The target is a nitrogenase/oxidoreductase component 1 domain-containing protein from a Methanosarcinales archaeon.

Target sequence: MIAGACPIGVENTDLFLDNVSELTGRPVPVELRQNRGRLIDAIIDVQFKVAQKKVAIFADPDVASGMARFVHELWMDPAIVATGTESKEFVKDVQAIASQTGHEIEIIPGCDLYELHEAIKRVGVDLLMGNTHGKVIADDEKIAFARLGFPVYDRVGYQRIPIIGYNGGINLVDRIANAILDHGDA

Starting minibinder sequence: GPEFEEVMRMYREGAAEPDPVKKYEIYMEILRKILKDPKLFEEFLLSLDEGEALSFLLVLFNKGDIFNN

Backbone model:
């Protein structure tokens, strides 16, 4: 069971729901399956706008590894995958993603903002996905920026947009694509 | 164990929460705890009846519909 995979994107959400279904003996609710098709459609709609762009991801370990696989699903390159937490499990999870996908990923556990910024300068990326502190880095390096965070971490109000599940995936597709488009327009 | 009792307390609090954003936040915290602990994942989900499990999943995965109004 992939109980540690955050259900971000198509494959991770599929696995989570299938694990719950197998564990409980209950079928996956049809409403959730219908949302899967909407996520696939959203991914296809943005493919030519985002394909092959390089992404730096900075988030808590489970979110960062989940995003790395979803970024790959968008035909993008998860070039830097970093977390502020020291975690051997995080490193192993992202190494497995790199092996499965063929991406060359700079994996940075225990990463602070200085180290993240240095990695971005060294590697070069088109988009940074991170929290508010990452905005400064993105501005300095003149790259696109998309906010990434869960409500649990930020204690956010009514304007927070979910990022898990198929509907969360649609929100992320829109956020990523619009971040890239908005940066290009500036 | 004590982790399971805490998660069940959180579930009951979330189930009673009238504010859909706060309910979502509580259930997200539960999700993160159970994702880190396969034994806790199993104990929690098997403790929920079909309606409870469906409600939990719909809150987490269909939150967008809640905010469409």
């Amino acid at each position: 069971m992939i109980a540690g995979a955050c259900p971000i994107g198509v494959e991770n959400t599929d696995l989570f729901l299938d694990n719950v279904s197998e564990l409980t003996g209950r079928p996956v609710p049809v409403e959730l399956r219908q949302n899967r098709g909407r996520l696939i459609d959203a991914i296809i709609d943005v493919q030519f706008k985002v394909a092959q762009k390089k992404v730096a991801i900075f988030a808590d370990p489970d979110v960062a590894s989940g995003m790395a696989r979803f970024v790959h699903e968008l035909w993008m390159d998860p070039a830097i995958v970093a977390t502020g937490t020291e975690s051997k499990e995080f490193v192993k999870d992202v190494q497995a993603i790199a092996s499965q996908t063929g991406h060359e990923i700079e994996i940075i556990p225990g990463c602070d903002l200085y180290e993240l910024h240095e990695a971005i300068k060294r590697v070069g990326v088109d988009l940074l996905m991170g929290n508010t502190h990452g905005k400064v880095i993105a501005d300095d390096e003149k790259i696109a920026f998309a906010r990434l965070g869960f409500p649990v971490y930020d204690r956010v109000g009514y304007q927070r947009i979910p990022i898990i599940g198929y509907n969360g995936g649609i929100n992320l597709v829109d956020r990523i694509a619009n971040a890239i488009l908005d940066h290009g327009d500036a | 164990g004590p982790e399971f009792e805490e998660v069940m307390r959180m579930y009951r609090e979330g189930a009673a929460e009238p504010d859909p954003v706060k309910k979502y936040e509580i259930y997200m915290e539960i999700l993160r705890k159970i994702l880190k602990d396969p034994k806790l994942f199993e104990e929690f989900l098997l403790s929920l009846d079909e309606g409870e499990a469906l409600s939990f999943l719909l809150v987490l995965f269909n939150k967008g519909d809640i905010f469409n109004n």

All structures and changes in binding described here are computed predictions, and none has been checked by experiment.

The first variant changes the binder's serine 55 to aspartate, in helix 4, and is predicted to improve binding greatly. Neither side chain keeps a steady contact with the target. Elsewhere, binder Leu35 loses a backbone hydrogen bond to target Gly4, and binder Phe41 leaves target Val20. The contacts do not explain the gain. This variant becomes the working design.

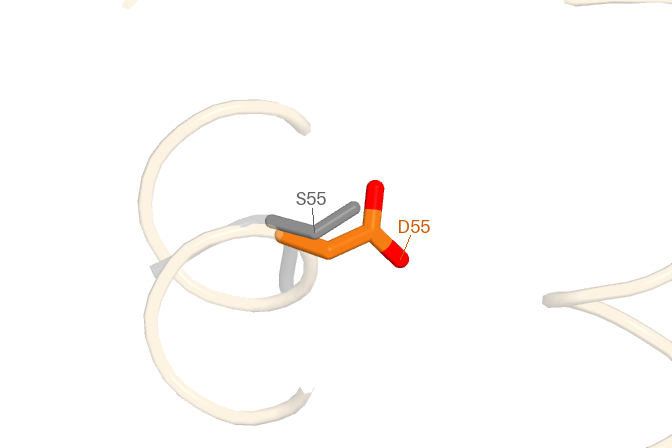
Serine 55 to aspartate, with the old side chain in gray and the new in orange; target residues, blue in these close-ups, are too distant to appear. Throughout, dashed lines are the polar contacts of just the one model drawn; the description keeps to bonds found in a majority of the models.

Mutating proline 38 to histidine, in helix 3, is predicted to impair binding. The proline has no stable partner, while the histidine rests against the target's Arg26. The binder also sits in a different pose, so the loss is hard to assign to any one contact. Pro38 stays.

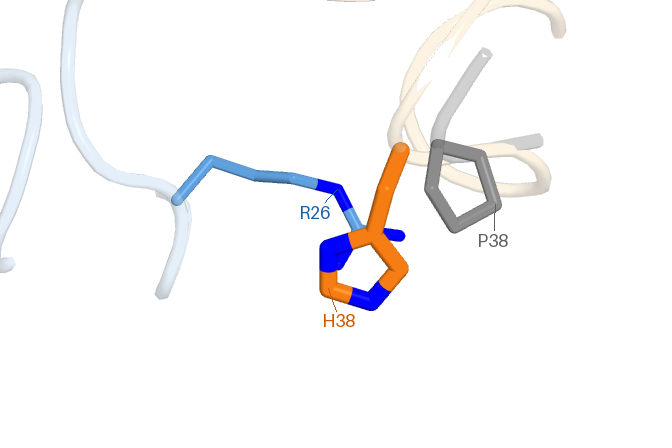
Proline 38 to histidine near target Arg26, with the old binder overlaid on the new pose.

Two mutations in helix 4, alanine 53 to threonine and phenylalanine 61 to leucine, are together predicted to improve binding. Thr53 packs against the target's Arg26, which alanine only grazes. Leu61 keeps the target's Phe16, Leu17, Leu32 and Ile164 but gives up Pro7, Gly165 and a backbone hydrogen bond to Asn167. Binder Leu57 gains target Phe16 and Pro29, so the smaller leucine may let the helix settle differently. The credit cannot be divided, and both mutations join the working design.

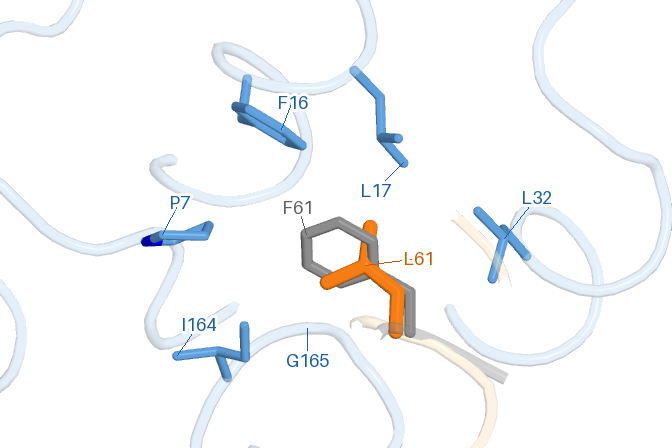
Phenylalanine 61 to leucine among target Pro7, Phe16, Leu17, Leu32, Ile164 and Gly165.

Leucine 35 to phenylalanine, glutamate 42 to methionine and leucine 45 to methionine are jointly predicted to impair binding severely. Both methionines, in helix 3, keep the old contacts. In helix 2, Phe35 trades the target's Phe16 and a backbone hydrogen bond to Gly4 for packing on Gly4, Ala5, Cys6 and Asp62. Binder Arg32 loses its salt bridges to target Asp60 and Asp62, perhaps because the ring crowds that area. The variant is dropped.

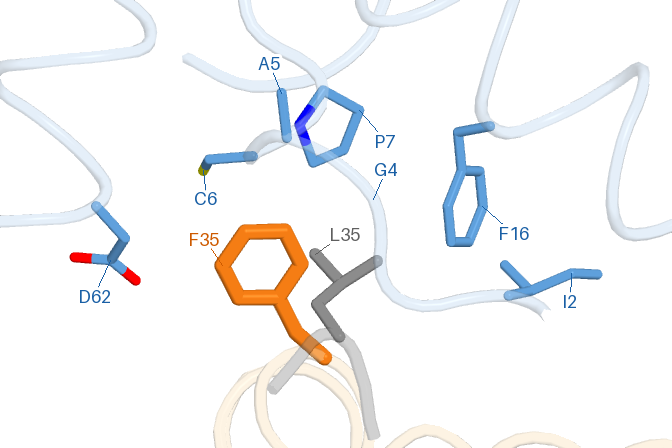
Leucine 35 to phenylalanine, with target Gly4, Ala5, Cys6, Phe16 and Asp62.

The next variant combines glutamate 25 to glutamine, leucine 61 to arginine and glycine 64 to tryptophan, and is predicted to impair binding sharply. Position 25 makes no lasting contact either way. The pose shifts, Arg61 leaves the hydrophobic pocket that leucine fills, and Trp64 lies on the target's Leu23 in place of glycine's backbone hydrogen bond to Asn171. The cost of burying a charge is a likely contributor. None is kept.

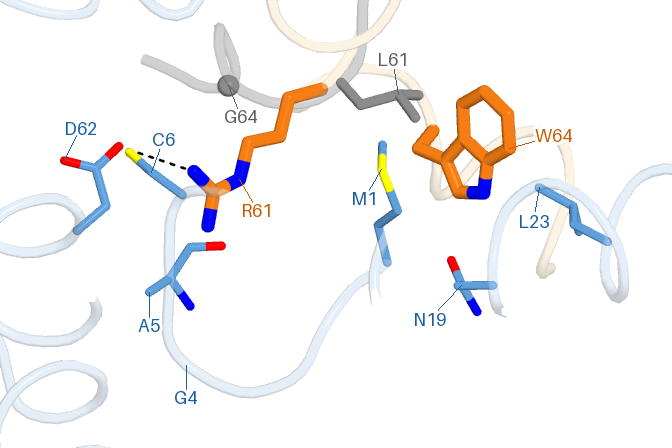
Leucine 61 to arginine and glycine 64 to tryptophan near target Met1, Gly4, Ala5 and Leu23, with the old binder overlaid on the new pose.

Proline 38 to histidine, tried on the current working design, is predicted to leave binding about the same. Here proline touches the target's Met1 and histidine touches Ala3, a small exchange along the start of the target chain. The same mutation can evidently fare differently as its surroundings change. It is not adopted.

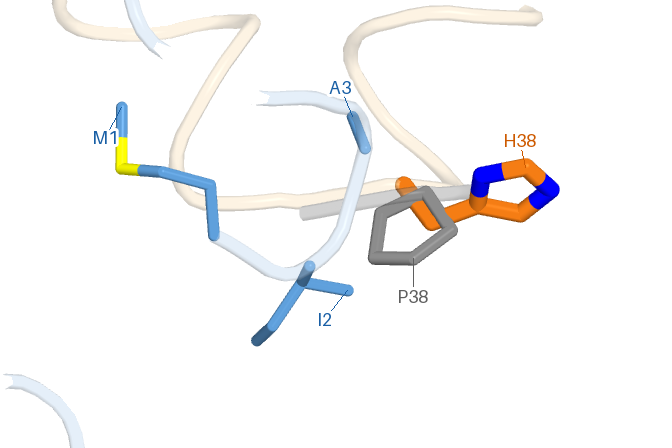
Proline 38 to histidine beside target Met1, Ile2 and Ala3.

Pairing proline 38 to histidine with leucine 45 to phenylalanine has little predicted effect on binding. Position 38 loses the target's Met1 and finds no replacement. Position 45 keeps the target's Val20 and exchanges Leu23 for Phe16. The working design is unchanged.

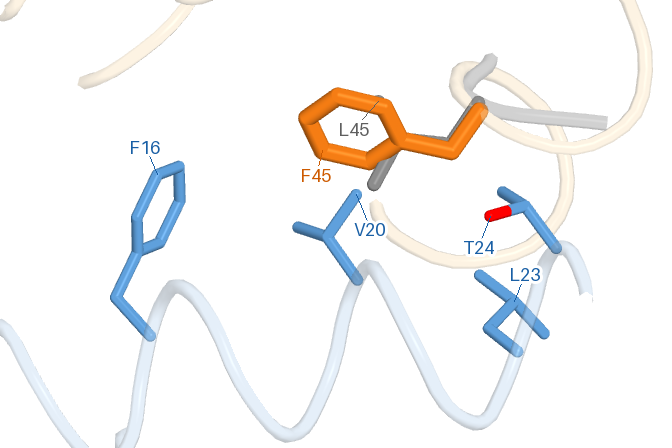
Leucine 45 to phenylalanine, with target Phe16, Val20, Leu23 and Thr24.

On its own, leucine 45 to phenylalanine is predicted to make no real difference. The ring again reaches the target's Phe16 instead of Leu23, while binder Phe41 gains target Val20 and binder Val21 loses target Arg160. This hydrophobic patch seems to accept either side chain, and leucine is retained.

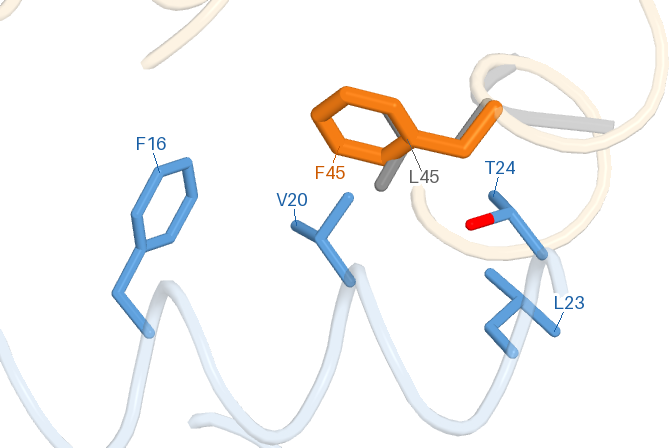
Leucine 45 to phenylalanine alone, against target Phe16, Val20, Leu23 and Thr24.

Changing lysine 63 to asparagine, in the loop after helix 4, is predicted to impair binding greatly. Lysine only brushes the target's Pro162 and Asn167, and asparagine only Asn167, which hardly accounts for the result. However, binder Arg32 loses its salt bridge to target Asp60, suggesting an indirect effect. The mutation is discarded.

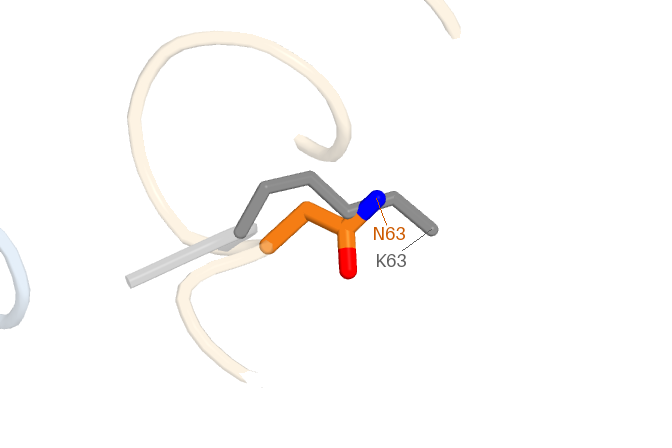
Lysine 63 to asparagine, with no target residue near enough to draw.

With leucine 31 to glutamate, glutamate 42 to aspartate and leucine 58 to proline, the prediction is severely impaired binding. No reliable pose emerges, so the new contacts are unknown. Beforehand, Leu31 covers the target's Pro7 and Phe16, Glu42 meets Leu23, and Leu58 covers Pro29 and Leu32. A charge on a nonpolar surface and a proline within helix 4 are both plausible causes. All three are set aside.

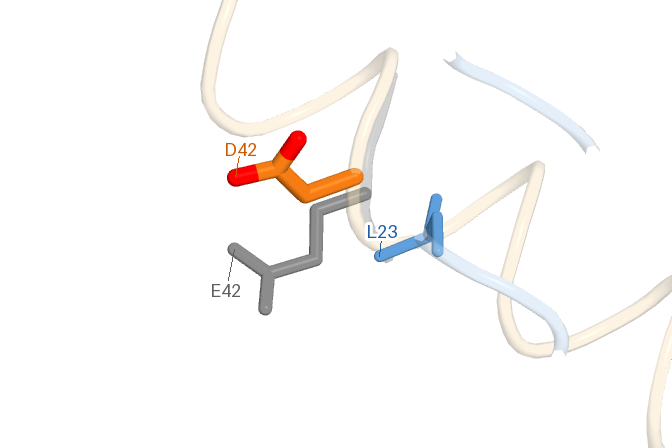
Glutamate 42 to aspartate beside target Leu23, with the variant overlaid on the earlier design's pose.

Arginine 32 to isoleucine, together with glycine 64 to isoleucine, is predicted to impair binding strongly. Arg32 forms salt bridges with the target's Asp60 and Asp62, and both packs against Phe150 and hydrogen bonds to its backbone. Ile32 merely packs on the target's Tyr153 and Val156. Ile64 replaces the backbone hydrogen bond to target Asn171 with packing on Ile164 and Asn167. Nonpolar contact apparently cannot repay the lost polar interactions, and neither mutation is kept.

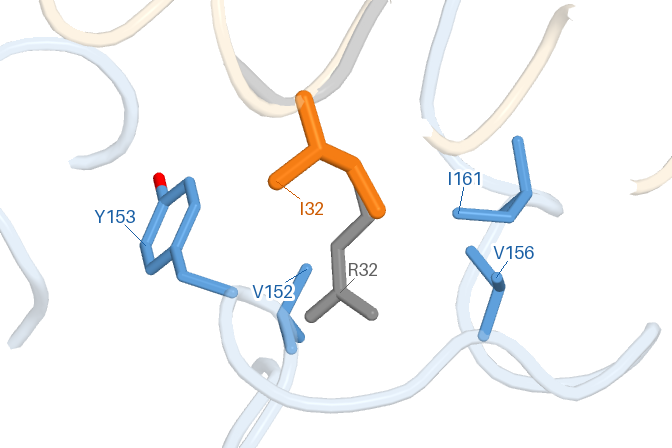
Arginine 32 to isoleucine near target Val152, Tyr153, Val156 and Ile161, with the old binder overlaid on the new pose.

Leucine 45 to phenylalanine, leucine 54 to glutamine and lysine 63 to proline are together predicted to improve binding. Phe45 again meets the target's Phe16 and Val20, and Gln54 loosens the contact with Pro29. Pro63 packs against target Pro162 and may steady the loop, where binder Asn62 gains a hydrogen bond to target Asn167. Binder Leu57 also reaches target Leu17. Since Phe45 alone is neutral, the gain probably needs at least one of the other mutations. All three enter the working design.

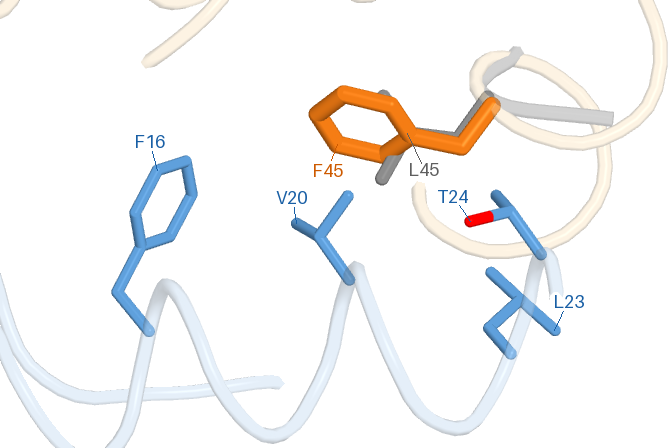
Leucine 45 to phenylalanine in the triple variant, with target Phe16, Val20, Leu23 and Thr24.

A variant with tyrosine 24 to asparagine and leucine 61 to asparagine is predicted to impair binding markedly. In helix 2, Asn24 loses the tyrosine's packing on the target's Pro151 and Pro162. Asn61 hydrogen bonds to target Tyr166 and Asn167 but abandons Phe16, Leu17 and Ile164, and the salt bridge from binder Arg32 to target Asp60 disappears. The new bonds seem poor compensation, and the variant is dropped.

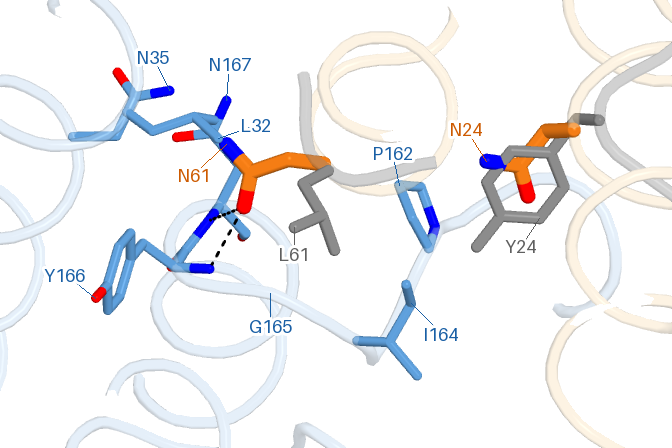
Leucine 61 and tyrosine 24 to asparagine, with target Leu32, Asn35, Pro162, Ile164, Tyr166 and Asn167.

Leucine 48 to glutamine, in the loop before helix 4, leaves predicted binding essentially unchanged. This position hydrogen bonds to the target's Arg26 through its backbone, which either residue can do. Binder Thr53 stops packing on that arginine at no evident cost. Leu48 remains.

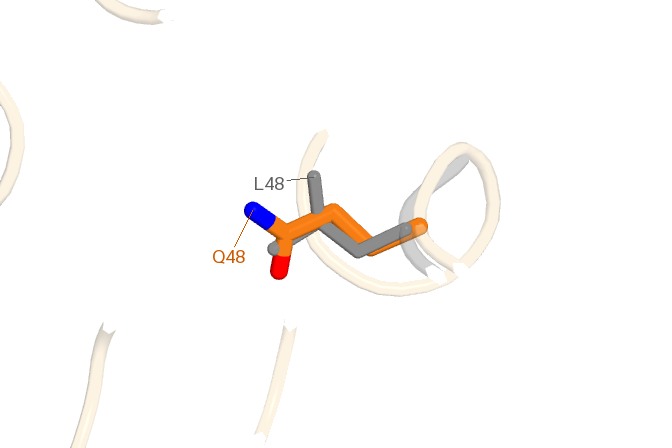
Leucine 48 to glutamine, with no target residue close enough to show.

Combining tyrosine 24 to leucine with leucine 61 to phenylalanine is predicted to impair binding. Leu24 fails to hold the target's Pro151 and Pro162, consistent with prolines favoring an aromatic partner. Phe61 regains the target's Pro7 and Gly165, but binder Leu57 loses target Phe16. Either mutation could be responsible, and neither is carried forward.

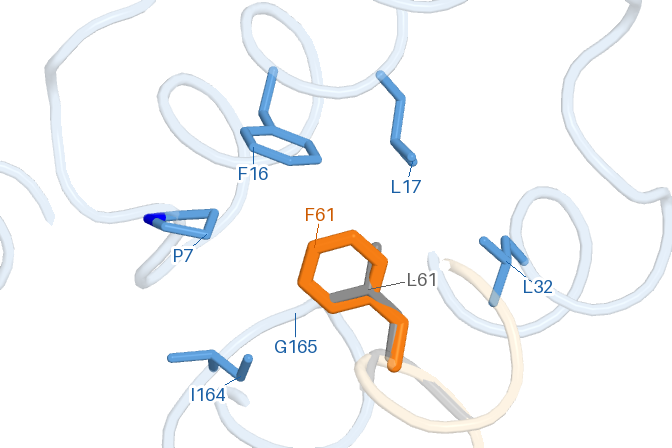
Leucine 61 to phenylalanine among target Pro7, Phe16, Leu17, Leu32, Ile164 and Gly165.

Little change in binding is predicted for aspartate 49 to tryptophan. Both versions of this loop residue only skim the target's Arg26, so the large ring seems to find nothing to bury itself against. The working design keeps Asp49.

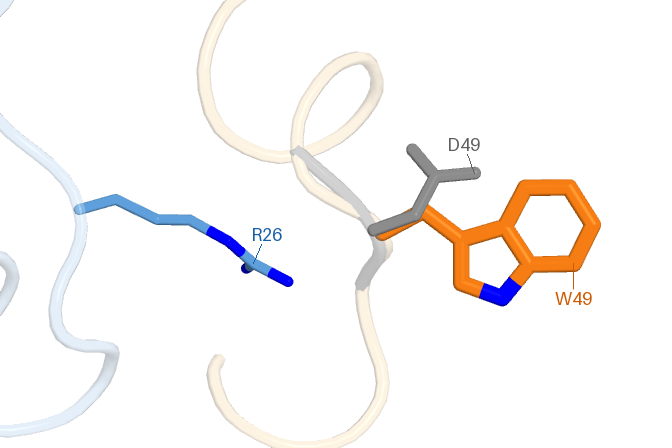
Aspartate 49 to tryptophan near target Arg26.

Leucine 35 to proline plus phenylalanine 45 to tyrosine is predicted to impair binding. Tyr45 preserves the contacts with the target's Phe16 and Val20. Pro35 loses the target's Phe16 and scarcely reaches Gly4, and binder Tyr24 slips off target Pro162. Distortion of helix 2 by proline is a reasonable suspect, though it is not tested alone. The pair is discarded.

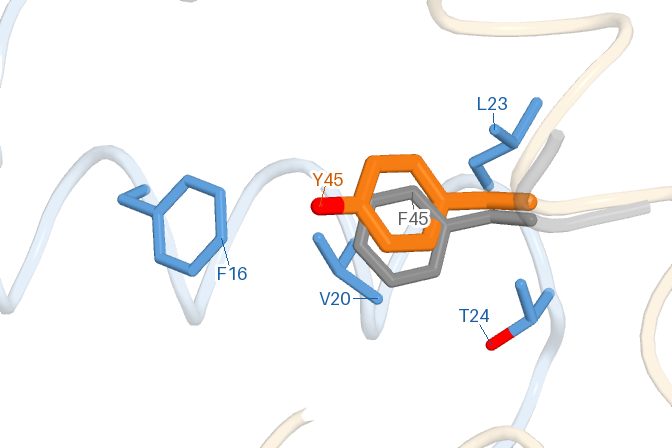
Phenylalanine 45 to tyrosine, with target Phe16, Val20, Leu23 and Thr24.

Glutamate 42 to serine, leucine 46 to phenylalanine and leucine 61 to glutamate are together predicted to impair binding greatly. Positions 42 and 46 still touch the target's Leu23. Glu61 hydrogen bonds to the target's Asn35, Tyr166 and Asn167 but leaves Phe16, Leu17 and Ile164, while binder Leu57 and Leu58 lose target Pro29. Once more, a polar residue at 61 appears to give up valuable hydrophobic packing. The variant is not kept.

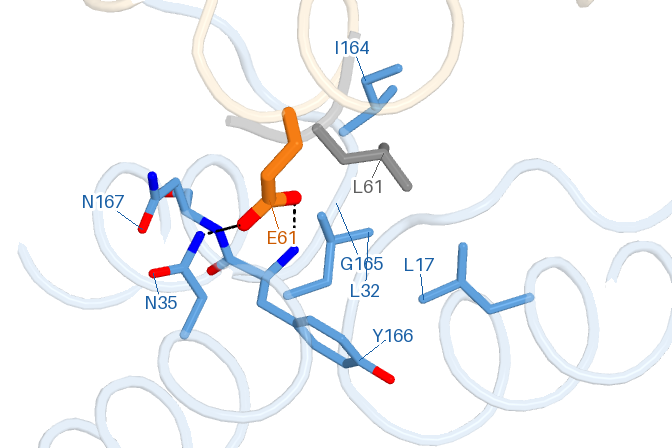
Leucine 61 to glutamate, with target Leu17, Leu32, Asn35, Ile164, Tyr166 and Asn167.

The best design overall carries Phe45, Thr53, Gln54, Asp55, Leu61 and Pro63. It is predicted to improve binding greatly over the starting design, and its interface is modelled with confidence.

Final sequence: GPEFEEVMRMYREGAAEPDPVKKYEIYMEILRKILKDPKLFEEFFLSLDEGETQDFLLVLLNPGDIFNN

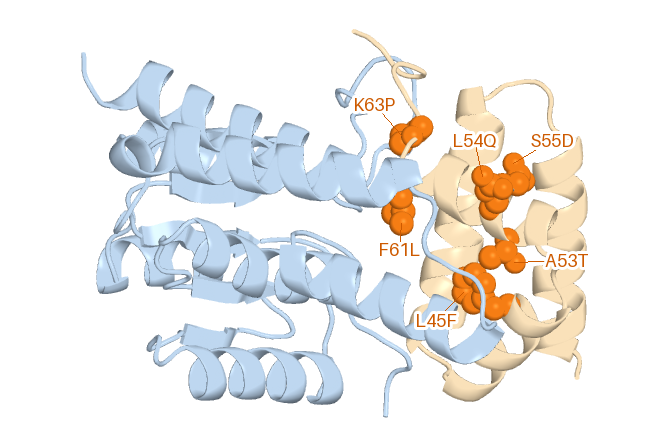
The final complex, with the target in pale blue, the binder in pale orange and the side chains that differ from the start as orange spheres.

The predictions favor a binder that covers the target's hydrophobic surface around Phe16 with nonpolar side chains: leucines at binder positions 31, 35, 57, 58 and 61, phenylalanine at 41, and leucine or phenylalanine at 45. Alongside these, they favor Arg32 paired with target Asp60 and Asp62, and an aromatic Tyr24 against target Pro151 and Pro162. Thr53 against target Arg26 and Pro63 against target Pro162 both arrive in combinations predicted to improve binding, while Asp55 helps without a steady contact. Binder positions 48 and 49 appear tolerant.

The predictions disfavor asparagine at 63 and changes that break the Arg32 salt bridges. They also disfavor polar or charged residues at 61, bulky replacements for Gly64 and prolines at helical positions 35 and 58, although these are seen only alongside other mutations.